# Antibody Fv designs against a Variovorax DUF2188 protein

The target is a DUF2188 domain-containing protein from Variovorax.

Target sequence: MTATVVQLDLPPDWSCWLELQQTADGAYAGKAELREGAAQRCVLVIAQQPSREAALERLKFRAEYFIQEWAMRQRRGAVPPR

Starting Fv, with heavy (HC) and light (LC) chains each numbered sequentially: VH: QVQLQESGPGLVKPSETLSLTCTVSGGSVIRIPDWWGWIRQPPGKGLEWIGSIFLDGETIYNPSLKSRVTISVDTSKNQFSLKMNSMTAADTAVYYCARLGFYEDSTGSYYVGGVIDYWGQGTLVTVSS VL: QSALTQPPSVSGAPGQRVAISCTGSSANNIEDNYVHWYQQLPRTAPKLLIYGSSNRPSGVPDRFSGSQSGTSASLVITGLQPEDEADYFCQSFDWLKSIVVFGTGTKVTVL

The predicted pose of the binder on its target:
């Protein structure tokens, strides 16, 4: 499976690379990489979604949240896992 | 520290519905990207994941249990809940609520979901006449 | 739903090394997914012991270590102590099926 860039209207320098599959029961599941420039910052797992459109909607919401949290961590320095 | 506490009845009659609630303290159920889950363990046996919920209401369930399980979240009470219909003696187990958080790997990449970083203390549910 | 395969039990004397395997199958392949480990002391809830296949949370002694290669992961306890007598479970998330998968569990006995 090859990840492809998806257009999620993210802040500058951020991209999302998605590997999405339709499972045997017709749902959509996938794995997404959020990159800042060339650097992988986060891997997101998309759970069982009823359509590709629903999967992308969920992904955008979660990607935006991560990017906000990342920006806050950079202002505070290194932030350990909670 | 995040703490999770199960509450609900310890005894359920056959064919009735189990209803459990997990109260979260020291943290929030609306914290993205956390998932919140239920896991059970029959006495002397292994762990079985029941299902998980994200704050927006999205659920994923163990396929073997999906037909009789509902998980819900109440953000105003900082709680999430389990309902399991048609209980039988085979459902007797300790039930745990849990947080499925995110983690950072050795390369500095973050991974969302899939690790259970906080467990409740567990509550025994016995299904008996 | 299939589980990850672990040996039912392992044992060792105090100070010895024990290893616990966690093996995926074609149905539950862990090759592309991290494995996490939990320790469950008698009559208590499990607690996170190793995450991301090899990372120790704060407070976990360095005699516990994890590794992963291909379809198999391993938890190693060196310098075995009486308090390490517990059940140990591996766990992964299967992103294709969107499910949490536990291992079958291993009882560690300290002789």
């Amino acid at each position: 499976m090859t990840a492809t860039v998806v257009q999620l209207d993210l802040p500058p320098d951020w991209s999302c690379w998605l590997e999405l599959q339709q499972t045997a029961d017709g749902a959509y599941a996938g794995k997404a990489e959020l990159r800042e420039g060339a650097a992988q910052r986060c891997v997101l797992v998309i759970a069982q979604q009823p359509s590709r459109e629903a999967a992308l909607e969920r992904l955008k919401f979660r990607a935006e949240y991560f990017i906000q949290e990342w920006a806050m961590r950079q202002r505070r320095g290194a932030v350990p896992p909670r | 520290q995040v703490q999770l506490q199960e509450s609900g009845p310890g005894l359920v009659k056959p064919s009735e519905t189990l209803s459990l609630t997990c109260t979260v303290s020291g943290g929030s159920v609306i914290r993205i990207p956390d998932w919140w889950g239920w896991i059970r363990q029959p006495p002397g046996k292994g762990l079985e994941w029941i299902g998980s919920i994200f704050l927006d209401g999205e659920t994923i369930y163990n396929p073997s249990l999906k037909s009789r399980v509902t998980i819900s979240v109440d953000t105003s009470k900082n709680q999430f809940s389990l309902k399991m219909n048609s209980m039988t003696a085979a459902d007797t187990a300790v039930y745990y609520c849990a947080r499925l958080g995110f983690y950072e790997d050795s390369t500095g990449s973050y991974y969302v979901g899939g690790v259970i970083d906080y467990w409740g203390q567990g509550t025994l549910v016995t299904v008996s006449s | 739903q299939s589980a990850l395969t672990q040996p039912p039990s392992v044992s060792g004397a105090p100070g010895q090394r024990v290893a616990i395997s966690c093996t995926g199958s074609s149905a539950n392949n862990i090759e592309d997914n991290y494995v996490h480990w939990y320790q469950q002391l008698p009559r208590t809830a499990p607690k996170l012991l190793i995450y991301g296949s090899s990372n120790r949370p704060s407070g976990v002694p360095d005699r516990f270590s994890g590794s992963q290669s291909g379809t198999s992961a391993s938890l190693v306890i060196t310098g075995l102590q009486p308090e390490d007598e517990a059940d140990y479970f591996c766990q992964s998330f299967d992103w294709l099926k969107s499910i949490v998968v536990f291992g079958t569990g291993t009882k560690v006995t300290v002789l």

All structures and outcomes here are model predictions, and none has been checked by experiment.

## HC D56Q and LC D32I

With HC D56Q and LC D32I, the variant ranks lower than the start. HC D56 forms a salt bridge with target R58, which neutral glutamine cannot preserve, and the LC D32 backbone hydrogen-bonds to target K31. The variant has no reliable pose, and either replacement could be responsible.

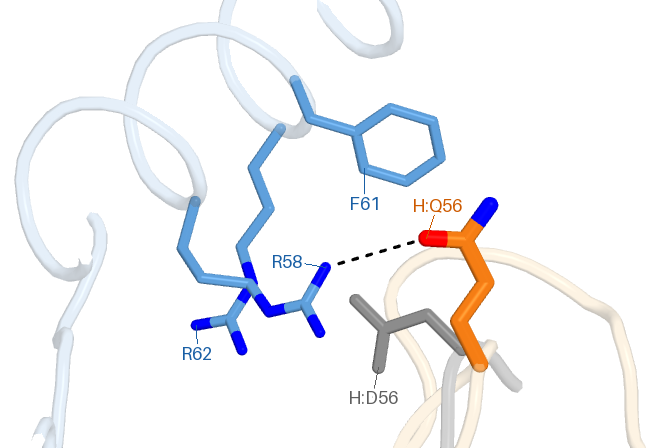
HC D56Q near target R58, F61 and R62, with the old side chain gray, the new one orange and target residues blue. In every panel, a dashed line is a polar contact in that particular model; the text counts only contacts that most of the models share.

## LC W95Y

LC W95Y, in CDR-L3, is expected to be a much stronger binder and becomes the running best. Tryptophan lies against target E19, Q21, G30, K31 and V45. Tyrosine keeps K31 and reaches V43 and L44, so the smaller ring may fit this strand better. HC R31 also gains hydrogen bonds to the backbone of target P81 and R82, while HC P33 leaves target Y65.

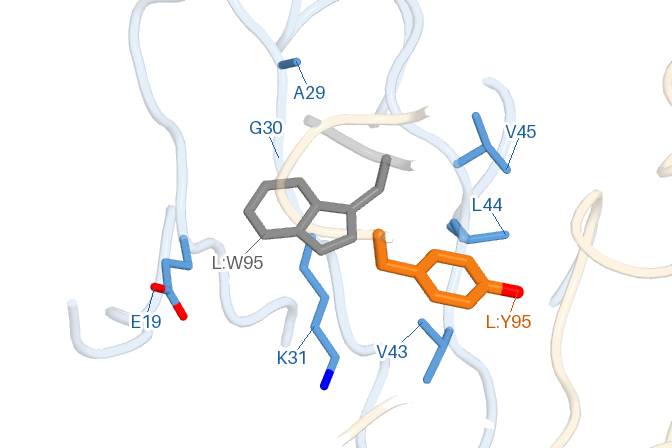
LC W95Y with target E19, K31, V43, L44 and V45.

## HC Y110H and LC Y95N

Combining HC Y110H with LC Y95N ranks far lower than the running best. HC Y110, in CDR-H3, pairs its backbone with target R41 and V43 and rests against C42, F66 and W70. Both tyrosines give way to smaller polar residues, plausibly costing nonpolar contact, but no dependable pose emerges to show it.

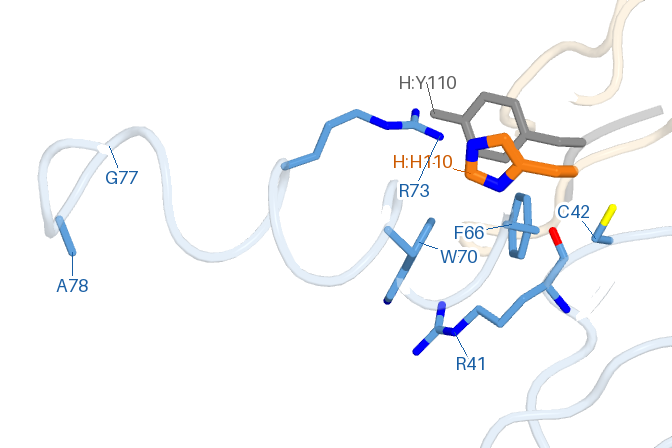
HC Y110H with target R41, C42, F66 and W70.

## HC P33F

HC P33F, in CDR-H1, ranks about level with the running best and is not kept. Proline has no steady target contact, whereas phenylalanine reaches target Y65, F66 and P81. Losses elsewhere may cancel this gain, including HC I32 against target F61 and HC W35 against target R62.

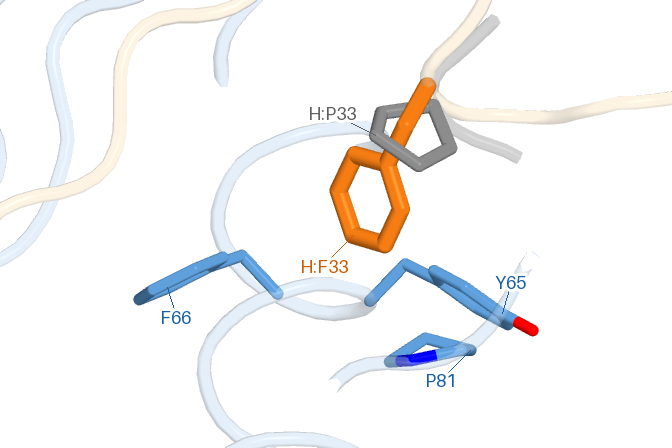
HC P33F with target Y65, F66 and P81.

## HC L100E

HC L100E is expected to be a much weaker binder. Neither side chain consistently touches the target, yet the pose shifts and HC R31 loses target P81 and R82. The leucine may support CDR-H3 in a way that charged glutamate cannot.

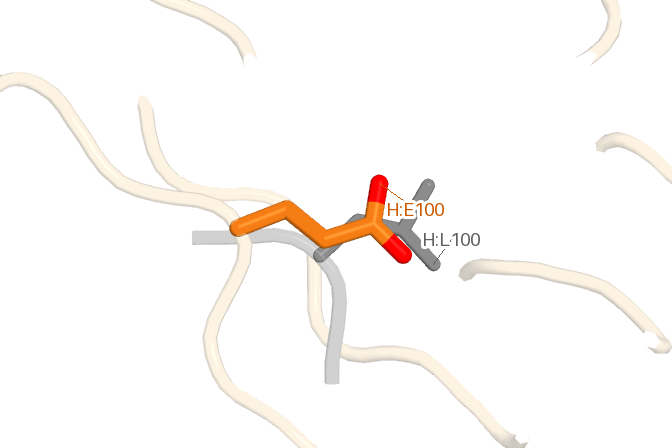
HC L100E, with no target residue close enough to be drawn.

## HC I60L and HC R99V

The variant carrying HC I60L and HC R99V ranks far lower. At HC 60, contact moves from target A47 and Q48 to V45 and A47. HC R99 only grazes target R82, and valine makes no lasting contact. HC R31 again loses the target's tail, but these changes do not clearly explain so large a drop.

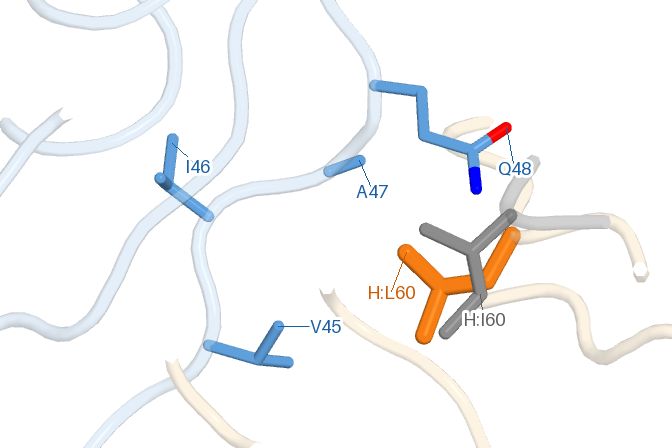
HC I60L with target V45, I46, A47 and Q48.

## HC Y110M

HC Y110M is expected to be a weaker binder than the running best. Methionine preserves the backbone pairing and the contacts with target C42 and F66, but misses W70. A flexible chain probably fills this aromatic site less well than a flat ring.

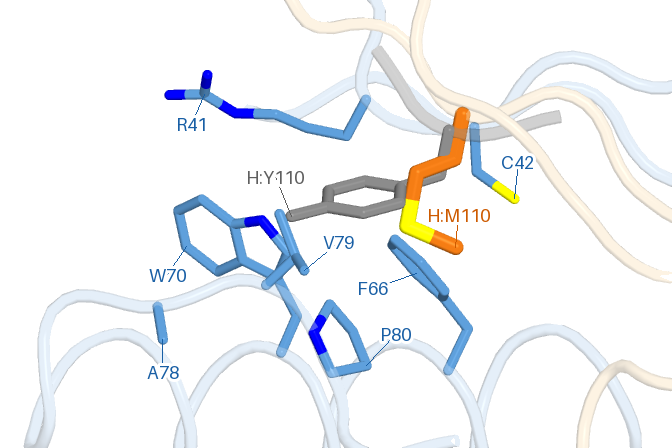
HC Y110M with target R41, C42, F66 and W70.

## HC Y110N

With HC Y110N, the design ranks far lower. Asparagine only brushes target Q40, the backbone hydrogen bonds to target R41 and V43 disappear, and the pose shifts. A large nonpolar side chain here seems to hold the loop in place for strand pairing.

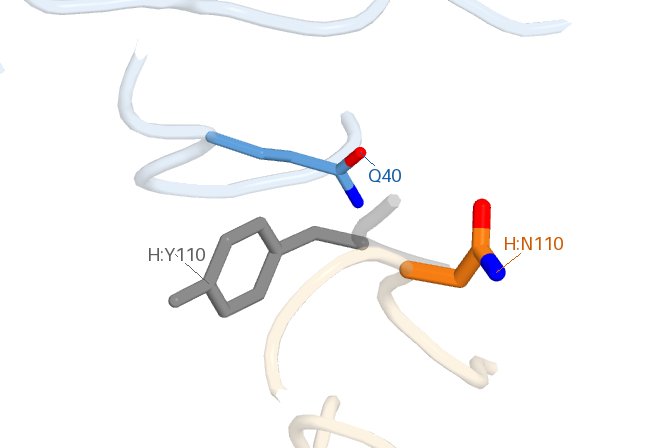
HC Y110N near target Q40, with the old binder laid onto the new pose.

## HC S109G

A much weaker binder is expected from HC S109G. Serine touches and hydrogen-bonds to target Q40, and the glycine variant cannot be placed with confidence. Removing the side chain may both cost that bond and loosen the loop beside HC Y110.

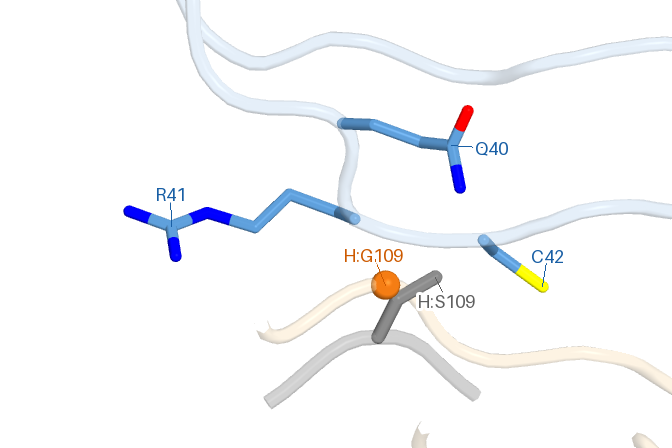
HC S109G with target Q40, R41 and C42.

## HC E104I and HC S109G

HC E104I together with HC S109G also ranks far below the running best. Neither residue at HC 104 contacts the target steadily. Glycine merely skims target Q40 and R41, without serine's hydrogen bond. HC S109G alone fares similarly, so the isoleucine offers no evident rescue.

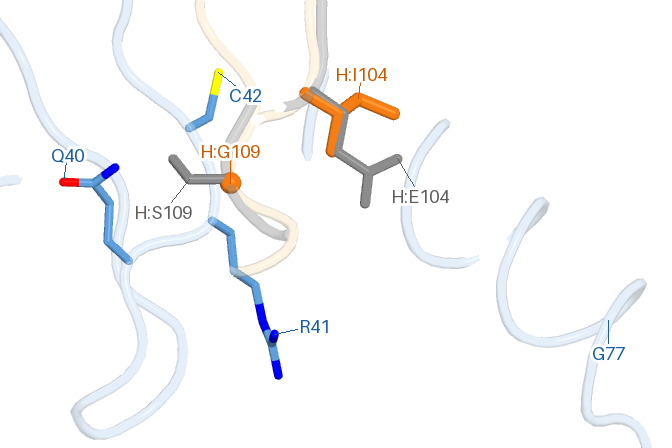
HC S109G and HC E104I with target Q40, R41, C42 and G77.

## HC F54W and HC D56Q

HC F54W with HC D56Q, both in CDR-H2, is expected to be a weaker binder. Tryptophan keeps phenylalanine's contact with target R62 and adds F61. Glutamine trades salt bridges to target R58 and R62 for a hydrogen bond to R58 and contact with F61. Both variants containing HC D56Q rank lower, suggesting that the charge matters, though neither isolates it.

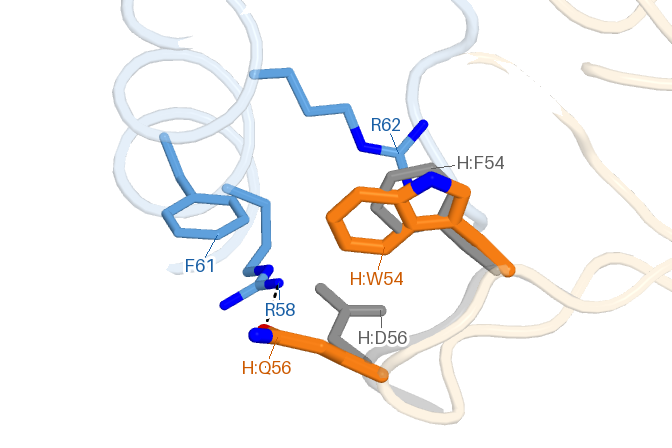
HC F54W and HC D56Q with target R58, F61 and R62.

## HC P33F and LC S98I

Pairing HC P33F with LC S98I ranks higher, and both replacements join the running best. Phenylalanine gives HC 33 contact with target Y65, F66 and E69. LC S98 hydrogen-bonds to target I46 and Q48, whereas isoleucine settles against A29, G30 and V45, a patch suited to a nonpolar side chain. HC T59 now hydrogen-bonds to target Q48. Since HC P33F alone makes little difference, the gain probably needs LC S98I, alone or in combination.

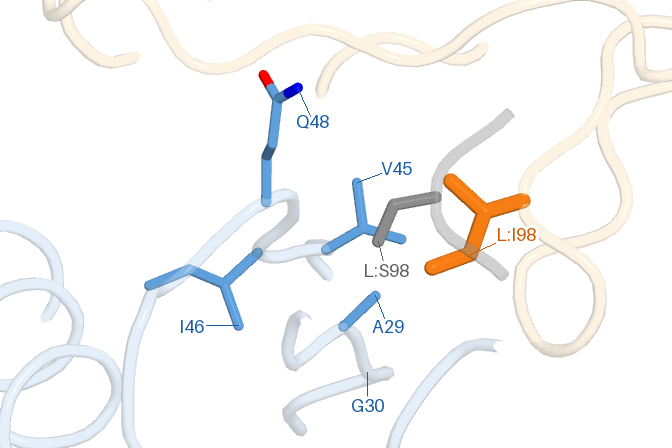
LC S98I with target A29, G30, V45, I46 and Q48.

## HC I32M

HC I32M ranks about the same as the new running best and is not adopted. Methionine retains isoleucine's contacts with target F61 and Y65 and adds R62. Either nonpolar chain appears adequate on this helix.

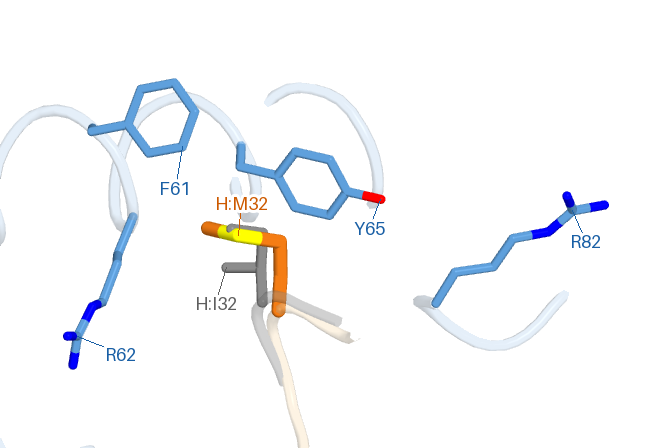
HC I32M with target F61, R62 and Y65.

## HC Y110F

HC Y110F is expected to be a comparable binder, so tyrosine stays. Phenylalanine keeps the backbone pairing and the contacts with target C42, F66, W70 and R73, losing only a hydrogen bond to R73. The ring appears to matter more than its hydroxyl.

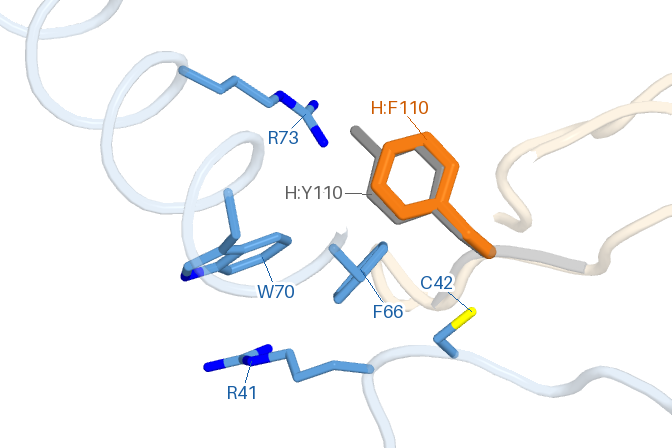
HC Y110F with target R41, C42, F66, W70 and R73.

## LC L96S

LC L96S leaves the ranking essentially unchanged and is not carried forward. Leucine lies against target E19 and K31, while serine instead hydrogen-bonds through its backbone to target Q21. Beside these polar residues, nonpolar bulk seems dispensable.

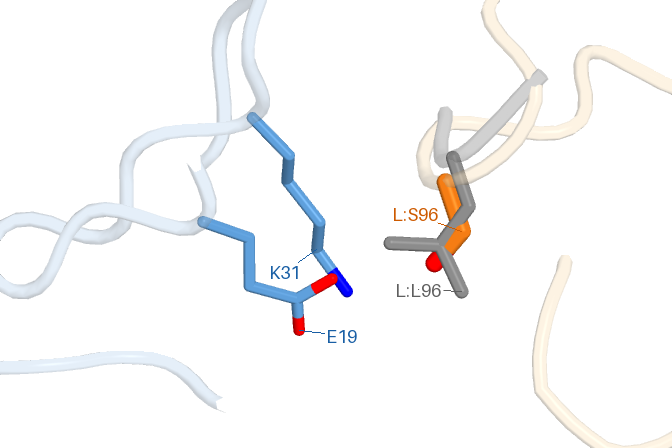
LC L96S with target E19 and K31.

## HC I32G

HC I32G ranks lower than the running best. Glycine makes a backbone hydrogen bond to target Y65 but has no side chain to cover F61 and Y65. Hydrogen bonds from HC E58 and HC T59 to target Q49 and Q48 also vanish, suggesting that the isoleucine helps seat neighboring loops.

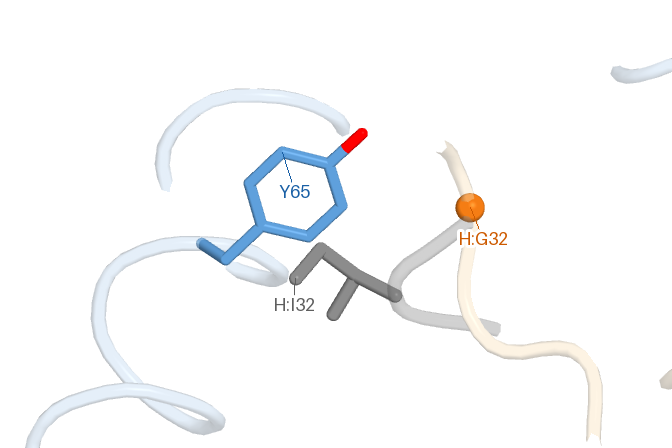
HC I32G near target Y65, with the old binder laid onto the new pose.

## HC F33M and HC Y110N

With HC F33M and HC Y110N, a much weaker binder is expected. The pair removes two rings that touch target F66, and no trustworthy pose results. HC Y110N alone causes a large drop in the earlier design, so it could account for this one, leaving the methionine's effect unknown.

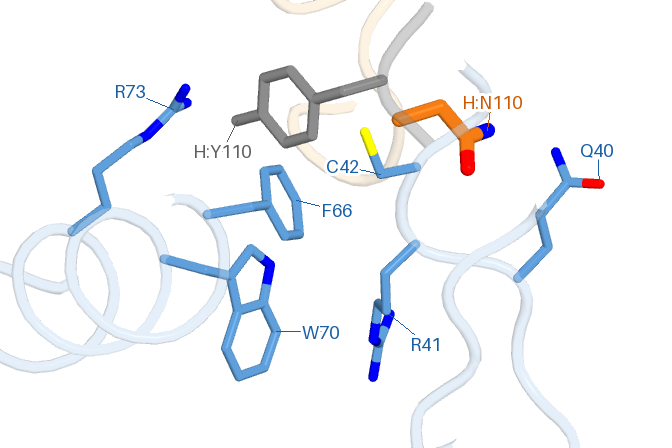
HC Y110N with target C42, F66, W70 and R73, with the variant laid onto the earlier design's pose.

## The final design

The best design overall carries LC W95Y, HC P33F and LC S98I. It ranks far higher than the start, with a confidently predicted interface.

Final sequences: VH: QVQLQESGPGLVKPSETLSLTCTVSGGSVIRIFDWWGWIRQPPGKGLEWIGSIFLDGETIYNPSLKSRVTISVDTSKNQFSLKMNSMTAADTAVYYCARLGFYEDSTGSYYVGGVIDYWGQGTLVTVSS VL: QSALTQPPSVSGAPGQRVAISCTGSSANNIEDNYVHWYQQLPRTAPKLLIYGSSNRPSGVPDRFSGSQSGTSASLVITGLQPEDEADYFCQSFDYLKIIVVFGTGTKVTVL

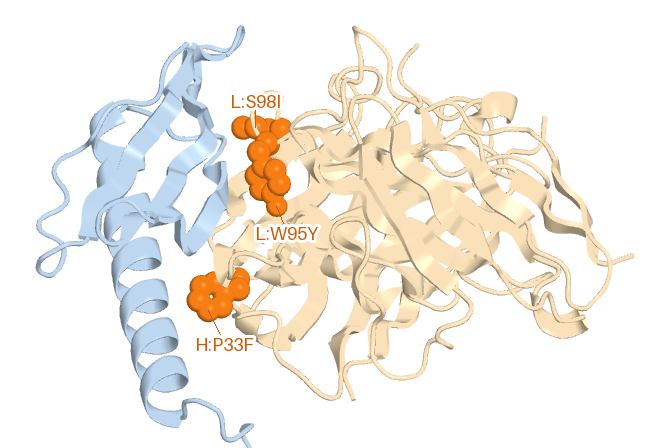
The final complex, with the target pale blue, the binder pale orange and side chains that differ from the start as orange spheres.

## What this target wants

The predictions favor a CDR-H3 that pairs with the target strand at R41 and V43 through the backbones of HC Y110 and HC V112. HC 110 does best with tyrosine or phenylalanine against target C42, F66 and W70, and HC 109 with serine beside target Q40.

On the light chain, they favor tyrosine over tryptophan at LC 95, against target K31 and V43 to V45. Isoleucine at LC 98 suits the neighboring patch, at least alongside HC F33, while LC 96 accepts leucine or serine.

Along the target helix, F61 and Y65 call for a nonpolar side chain at HC 32. Target R58 and R62 appear to prefer acidic partners, supplied by HC D56 and HC E58, although their individual contributions are untested.

The predictions argue against glycine at HC 32 or HC 109, methionine and especially asparagine at HC 110, and glutamate at HC 100, even though that position has no steady contact with the target.